Reading a minibinder's interface with RlmH, one mutant at a time

The target is RlmH from Galactobacillus timonensis, an enzyme that methylates a pseudouridine in 23S ribosomal RNA.

Target sequence: MIRIISCGRLKEKWMREGIAEYMKRIMPYEKIEMVEVDDEPAPQTNSDAENQQVKKIEGERLLRQIKPQEYVILLDLAGKEMDSIAFSGMLSDLHAHGCSRIDFVIGGSLGVSPDLIHRADYRWKLSVNTFPHTLCRILVLEQIYRAHRILAHEPYHK

The site is made up of helices and neighboring loops, and it mixes greasy side chains with charged ones. The binder is a 91-residue miniprotein with three helices.

Starting binder: SSESARDFEAWLRRQLAQTRRQLARAERELAEVEASGGVSPDGLTPAELRRKRARLRRFIAMYKAQIAFGREAFFAGPVMERLLRQMLGLN

Backbone model:
């Protein structure tokens, strides 16, 4: 079972429909769930102290969705990259070793808190490119679907 | 849906406009740095600014190509999937 635990609400209808389509595609392979927590209002002065407080509050909201026994993959620009074959291998290894509950955690626009980093079992750098944090949900779903197609030896990409 | 297709095209046009503004800024900074021999206000070298320019040009080309396919042609499924692959650098 996979959960995508993310901060903030999607405003774009095409993103919500895109997410629904990927959820439908993944469902034959693995149970998957989307979980949203509220973001915190942007700081007035954009100071380091205010930014850290926003990240802390959002991190606490995300952590409340996570149980101690779950495997946590945190999306983090300071994390490690994987190509699609390596990512598929990681998911396969997690299932083979009894990690039946995998949480992908996506922080808010200001980034991730130290508490999230400490909880993470793996810090994943999705790409060298930076994307809006709301778009990352669909990009993670694409990688999960691609991983399942690879593991099933099904054509999805040449 | 037709509503989601219009919403996606509107989103693409906003991304294109924003990326064009970023490119224009990067080009001005590169010209200033090359003339002065220094670094940009953000501490970027000419080589780093050229790499940034190349990235921004690739994204502009990608957004323009998606808009040219038209919003009704293939929003759901293959068209969105193609855009996401390109953003991730996948084949």
């Amino acid at each position: 079972m996979i959960r995508i635990i993310s901060c903030g609400r999607l405003k774009e209808k095409w993103m919500r429909e895109g997410i629904a389509e990927y959820m439908k595609r993944i469902m034959p392979y693995e149970k998957i769930e989307m979980v949203e927590v509220d973001d915190e209002p942007a700081p007035q002065t954009n100071s380091d102290a205010e930014n850290q407080q926003v990240k802390k509050i959002e991190g606490e909201r995300l952590l409340r969705q996570i149980k101690p026994q779950e495997y946590v993959i945190l999306l983090d620009l300071a994390g490690k990259e994987m190509d699609s074959i390596a990512f598929s291998g990681m998911l396969s290894d997690l299932h083979a070793h009894g990690c039946s509950r995998i949480d992908f955690v996506i922080g808010g626009s200001l980034g991730v808190s130290p508490d999230l980093i400490h909880r993470a079992d793996y810090r994943w750098k999705l790409s060298v490119n930076t994307f809006p944090h709301t778009l990352c949900r669909i990009l993670v779903l694409e990688q999960i679907y691609r991983a399942h197609r690879i593991l099933a030896h099904e054509p999805y990409h040449k | 849906s037709s509503e989601s297709a219009r919403d996606f095209e509107a989103w693409l046009r906003r991304q294109l406009a924003q990326t064009r503004r970023q490119l224009a800024r990067a080009e001005r900074e590169l010209a200033e740095v090359e003339a002065s021999g220094g670094v940009s206000p953000d501490g970027l070298t000419p080589a780093e600014l050229r790499r940034k320019r190349a990235r921004l040009r690739r994204f502009i080309a990608m957004y323009k190509a998606q808009i040219a396919f038209g919003r009704e042609a293939f929003f759901a499924g293959p068209v969105m999937e193609r855009l996401l692959r390109q953003m991730l650098g996948l084949n």

At the outset, the binder's first helix lies against target E12, K13 and W14. Its second touches target N129, and its third meets target Y22, R25 and a hydrophobic patch that includes L135, I138 and L139.

Every structure and every effect on binding described here is computed, not measured. Each mutant carries one or more swaps in the binder and is compared with the parent, the best design so far.

Mutant 1. Could D7E weaken the interaction with the target? Prediction: unlikely; it should stay similar. Binder D7, in the first helix, hydrogen-bonds to the backbone of target K13 and W14. Glutamate keeps the charge and those bonds, while its packing moves from W14 to K13. This looks like an even trade, and the parent stays.

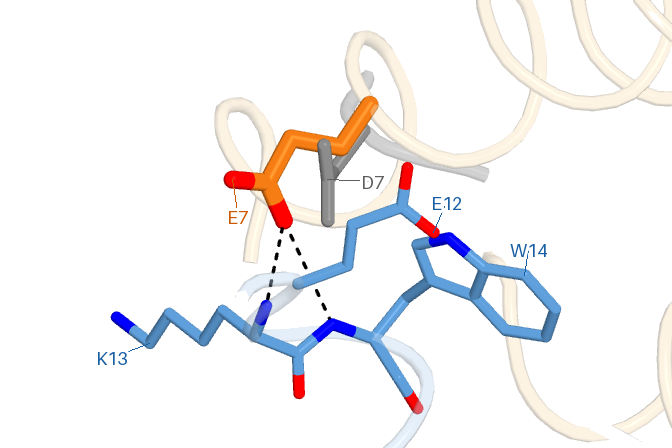
D7E beside target E12, K13 and W14, with the old side chain gray, the new one orange and target residues blue. In every panel, a dashed line is a polar contact in that particular model; the description keeps to bonds found in a majority of the models.

Mutant 2. Does F69E/F75L/E81F retain, exceed or fall short of the parent's binding? Prediction: it far exceeds it. Binder E81, in the third helix, gives up a salt bridge with target R25, and the new phenylalanine rests against target E21, Y22 and R25. An aromatic ring can cover both a tyrosine and the greasy stems of charged side chains. Binder position 69 makes no lasting contact either way, and loop position 75 loses only a glancing one with target E17. F81 is thus the likeliest contributor, though it is not tested alone. All three swaps carry forward.

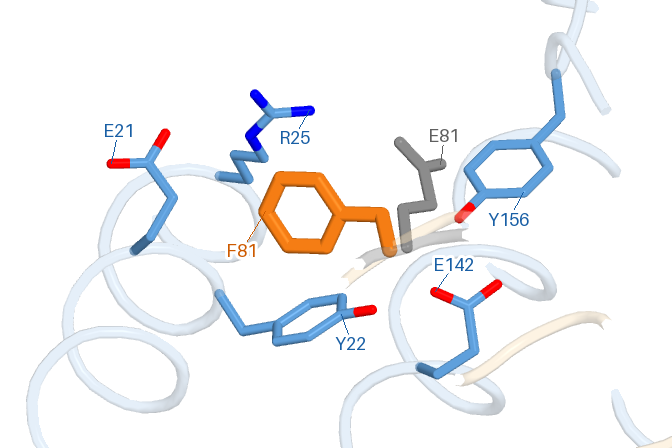
E81F with target E21, Y22, R25, E142 and Y156.

Mutant 3. Can you tell whether F74Y improves or worsens binding? Prediction: it improves it. Binder F74, in the loop before the third helix, leans on target W14. Tyrosine trades that contact for a hydrogen bond to target E17, so the added hydroxyl plausibly suits this acidic edge of the site. This mutant becomes the parent.

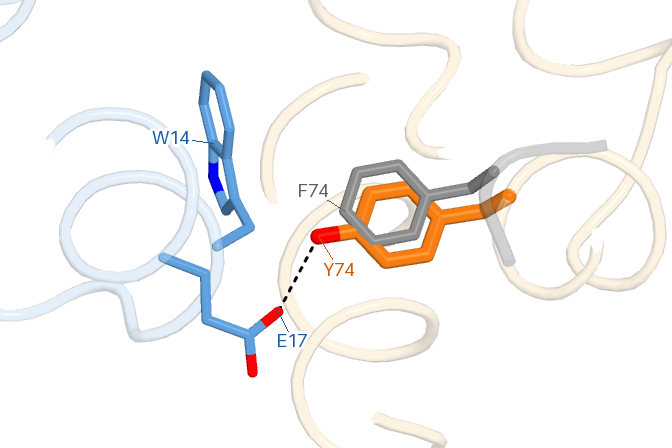
F74Y with target W14 and E17.

Mutant 4. What happens to binding when this new parent carries D7E? Prediction: it probably stays level. Binder E7 keeps the hydrogen bond to the backbone of target K13, adds one to that of W14, and lies against E12 and K13. However, binder S1 loses its bond to target E17, and binder W11 leaves target E12. Gains and losses seem to cancel, and the swap is set aside.

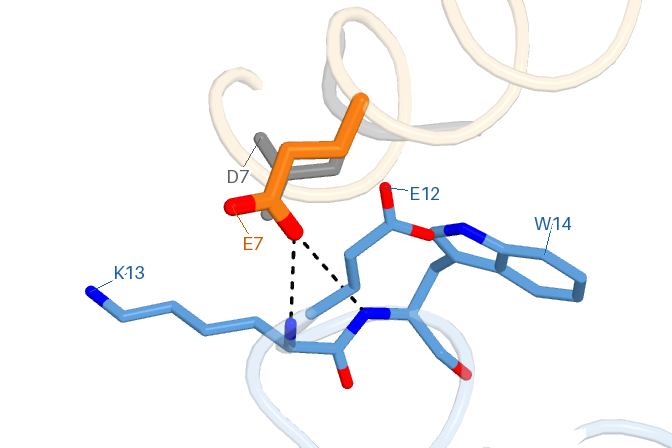
D7E with target E12, K13 and W14.

Mutant 5. Could Y74F/F81S/L88I weaken the interaction? Prediction: yes, it likely weakens it greatly. Binder position 74 returns to target W14 and loses its bond to E17. Binder S81 hydrogen-bonds to target E142 and R146 but leaves G18, E21 and Y22, which the ring covers in the parent. In the third helix, binder I88 keeps target L139 and Q143 and bonds through the backbone to S127, but lets go of L126 and E142. The new polar contacts apparently cannot repay what is lost, though no single swap can be blamed.

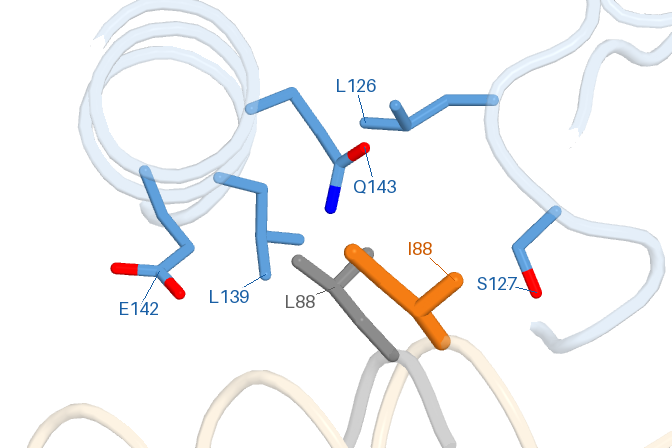
L88I with target L126, S127, L139, E142 and Q143.

Mutant 6. Does G77F match, exceed or fall short of the parent's binding? Prediction: it falls short. Binder G77, at the start of the third helix, has no lasting contact, whereas phenylalanine reaches target E17, G18 and E21. The added contacts do not explain the decline. Perhaps a bulky ring crowds this target helix, or the binder needs glycine's flexible backbone here. The parent stays.

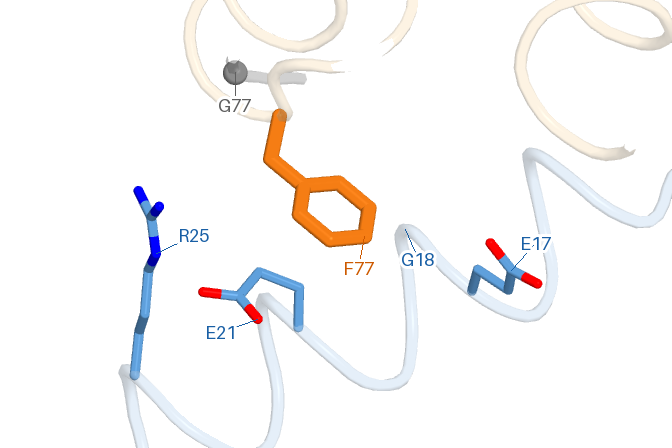
G77F with target E17, G18, E21 and R25, the old binder overlaid on the new pose.

Mutant 7. Does D7E/G77F improve or worsen binding? Prediction: it worsens it greatly. Binder F77 now presses on target W14, G18 and Y22, and the binder shifts on the target. Binder E7 bonds to the backbone of target K13 and W14 but sits near the like charge of E12, and binder R55 loses its hydrogen bond to target N129. Since D7E alone looks neutral, the ring is the main suspect, although the pair fares worse than G77F alone.

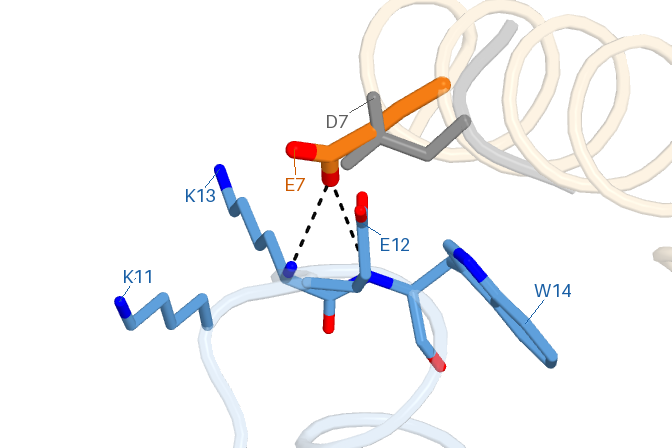
D7E with target K11, E12, K13 and W14.

Mutant 8. What happens to binding when the binder carries P78A? Prediction: it probably stays level. Neither proline nor alanine holds a contact from this spot early in the third helix, and both suit a helix's first turn. Elsewhere, binder R55 gains target V128 while binder F81 loses target G18. The parent is kept.

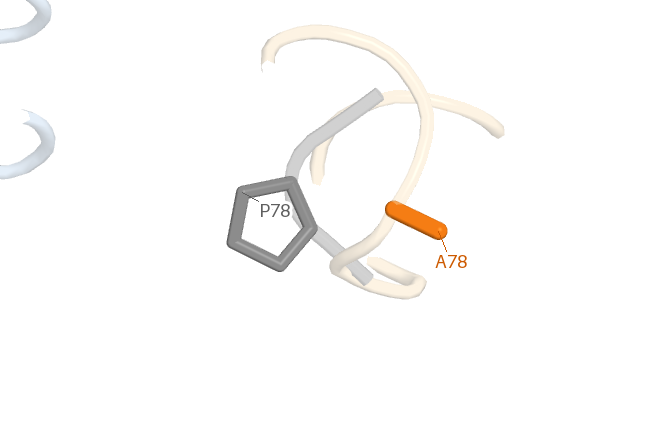
P78A, with no target residue near enough to draw.

Mutant 9. Could F81A/M87E/L90I weaken the interaction? Prediction: yes, it should weaken it sharply. Binder A81 reaches only target Y22. Binder M87, in the third helix, rests on target F131 and L135, and the glutamate replacing it finds no partner, as one would expect of a charge facing a greasy patch. In the tail, binder I90 leaves target R146 and only grazes L126, S127 and Q143. The binder shifts, and any of these losses may contribute.

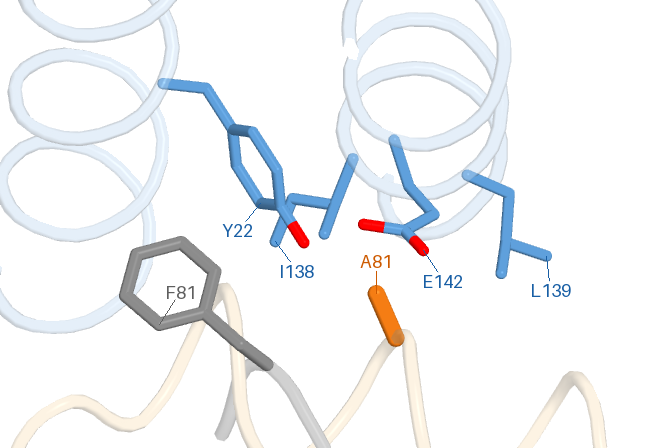
F81A with target Y22, I138, L139 and E142, the old binder overlaid on the new pose.

Mutant 10. Does D7E/W11L retain, exceed or fall short of the parent's binding? Prediction: it exceeds it. Binder W11, in the first helix, touches target E12, W14, M15 and L135. The smaller leucine keeps W14 and L135 and adds P132. Further along the helix, binder Q15 now bonds to the backbone of target T130 and lies against F131, and binder T19 bonds to target N129. Less bulk may let the helix settle against this loop, outweighing a lost salt bridge from binder E3 to target K13. Binder E7 leaves the K13 backbone for a spot beside the like-charged target E12. Because D7E alone looks neutral, W11L probably drives the gain, perhaps with its partner's help. Both carry forward.

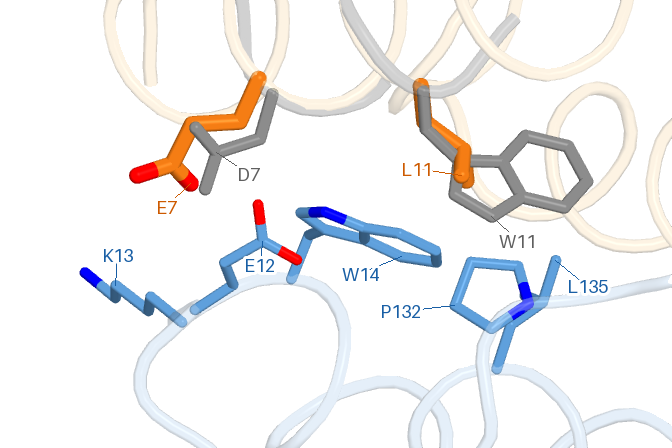
W11L and D7E with target E12, K13, W14, P132 and L135, the old binder overlaid on the new pose.

Mutant 11. Can you tell whether F59N/G77F helps or harms binding? Prediction: it harms it severely. In the parent, binder F59 in the second helix covers target V128 and N129. Asparagine is smaller and polar, and it comes with the ring at 77 that is already disfavored. No reliable bound arrangement emerges, so there are no new contacts to read.

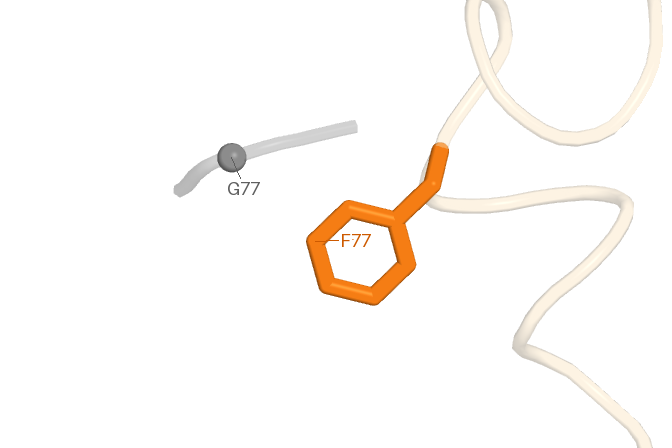
G77F overlaid on the parent's pose, with no target residue near enough to draw.

Mutant 12. What happens to binding with S4A/R57Q/G77F? Prediction: it probably deteriorates sharply. In the parent, binder S4 in the first helix touches target W14, while binder R57 in the second has no lasting contact. The mutant cannot be placed on the target with confidence. The first two swaps look mild, which points toward G77F.

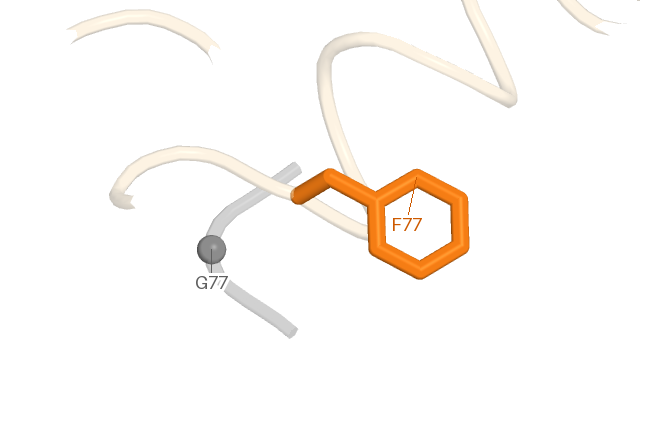
G77F overlaid on the parent's pose, with no target residue in drawing range.

Mutant 13. Could S4A/G77F weaken the interaction? Prediction: yes, it likely weakens it greatly. With binder R57 left in place, the binding geometry is still uncertain, so R57Q is not needed for the decline. The cost of removing the serine hydroxyl near target W14 remains unknown.

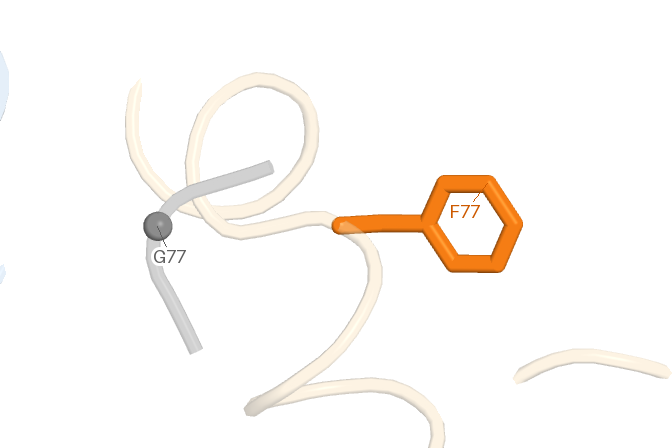
G77F overlaid on the parent's pose, with no target residue close enough to show.

Mutant 14. Does L75F/G77F retain, exceed or fall short of the parent's binding? Prediction: it falls far short. Binder L75 only brushes target W14 in the parent. Two rings close together might crowd the turn into the third helix, but the modelled placement is too doubtful to show this.

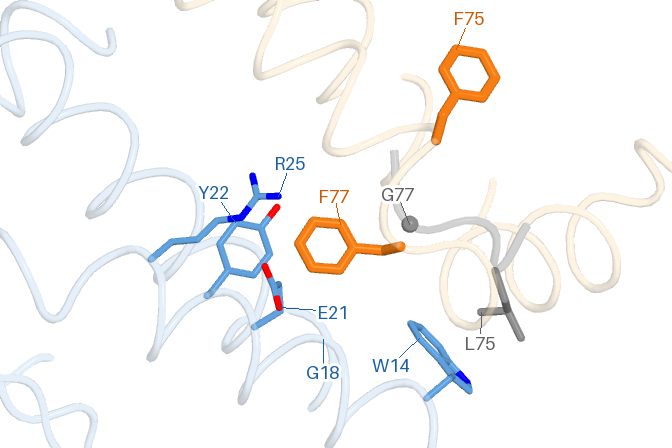
G77F and L75F with target W14, G18, E21, Y22 and R25.

Mutant 15. Does S4A/L75F/F81A improve or worsen binding? Prediction: it worsens it greatly. No dependable complex appears, even with binder G77 intact. Alanine at 81 removes the ring that covers target E21 and Y22 in the parent. That is the most plausible cause, though the two swaps near target W14 may share the blame.

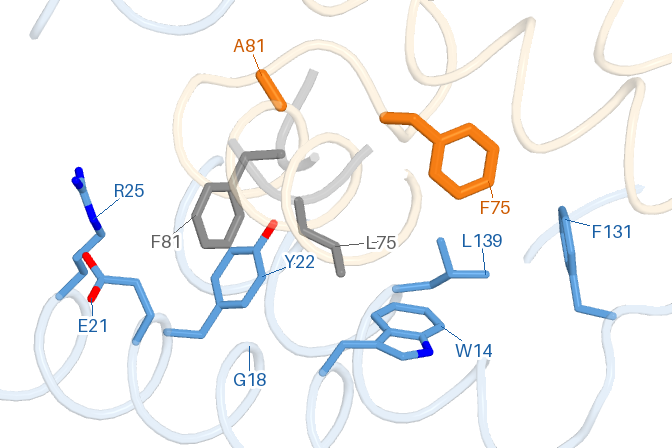
F81A and L75F with target W14, G18, E21, Y22, R25, F131 and L139.

Mutant 16. What happens to binding when the current parent carries G77F alone? Prediction: it probably deteriorates sharply. The ring touches only target E17. Meanwhile binder S4 loses target W14, and binder K52 and Y63 lose their packing against target V128 and N129, respectively. Bulk here seems to disturb distant parts of the interface, and it could by itself account for the declines in mutants 11 to 14.

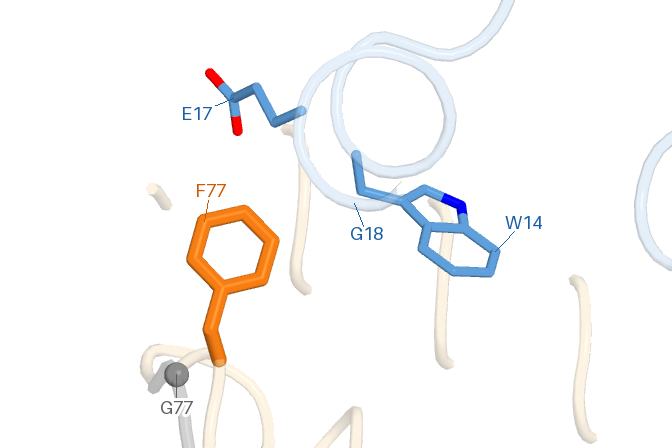
G77F with target W14, E17 and G18.

Mutant 17. Could F59N/G77F/F81A weaken the interaction? Prediction: yes, very substantially. The binder loses the rings that cover target V128 and N129 on one side and E21 and Y22 on the other, while gaining the disfavored one at 77. No trustworthy placement results, and the effects cannot be separated.

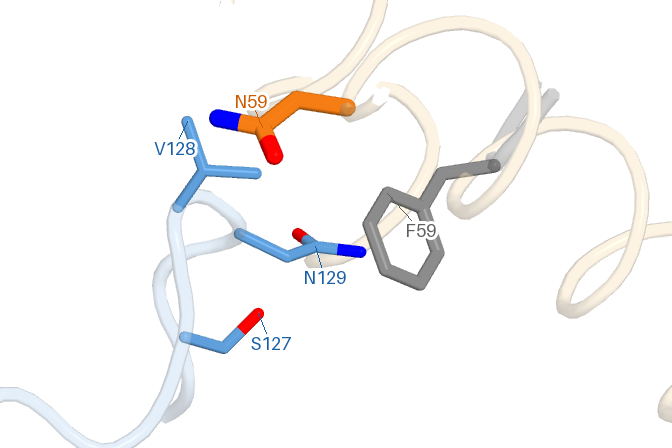
F59N with target S127, V128 and N129, the mutant overlaid on the parent's pose.

Mutant 18. Does Q18E/L75F/G77F match, exceed or fall short of the parent's binding? Prediction: it falls far short. Binder Q18, in the first helix, rests on target T130 in the parent, and glutamate brings a charge to that contact. The complex is again unresolved. L75F/G77F already behaves this way, so little can be learned about Q18E.

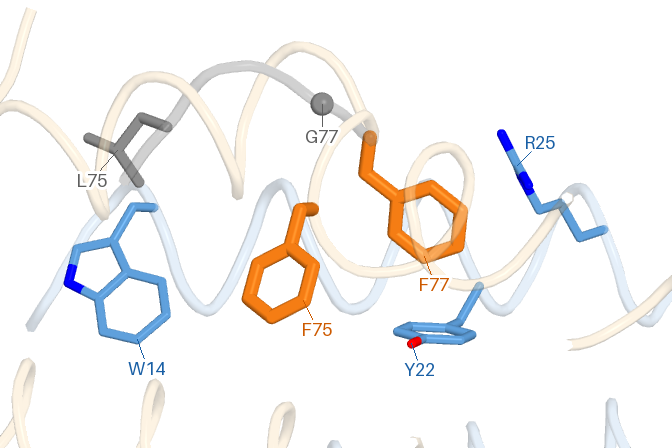
G77F and L75F with target W14, Y22 and R25.

The best design overall is mutant 10, which differs from the start by D7E/W11L/F69E/F74Y/F75L/E81F. It is predicted to bind far better than the starting binder, with a confidently modelled interface.

Final binder: SSESAREFEALLRRQLAQTRRQLARAERELAEVEASGGVSPDGLTPAELRRKRARLRRFIAMYKAQIAEGREAYLAGPVMFRLLRQMLGLN

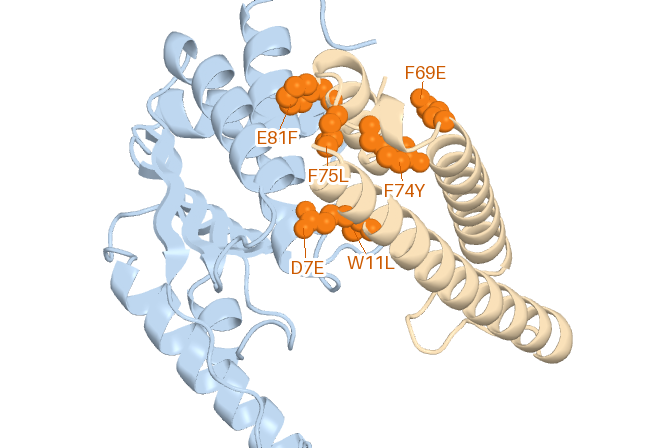
The whole final complex, with the target pale blue, the binder pale orange and the side chains that differ from the start as orange spheres.

What does this target want from a binder? The predictions favor a hydrophobic center. Binder F8, L11 and M80 surround target W14, and binder L84, M87 and L88 cover target L126, F131, I138 and L139. They also favor an aromatic ring at binder 81, over target E21 and Y22, and leucine over tryptophan at 11, though both preferences come from combined swaps. Along the target loop from V128 to T130, the favored design offers hydrogen bonds from binder Q15, T19, Q22 and Y63, with packing from L56 and F59. Tyrosine is preferred to phenylalanine at 74, although its bond to target E17 does not persist in the final model.

Binder position 7 appears to accept either acid, and 78 either proline or alanine. The clearest thing to avoid is phenylalanine in place of binder G77, which lowers predicted binding even as it adds contacts. With less certainty, the predictions also argue against a small side chain at 81 or a charge at 87.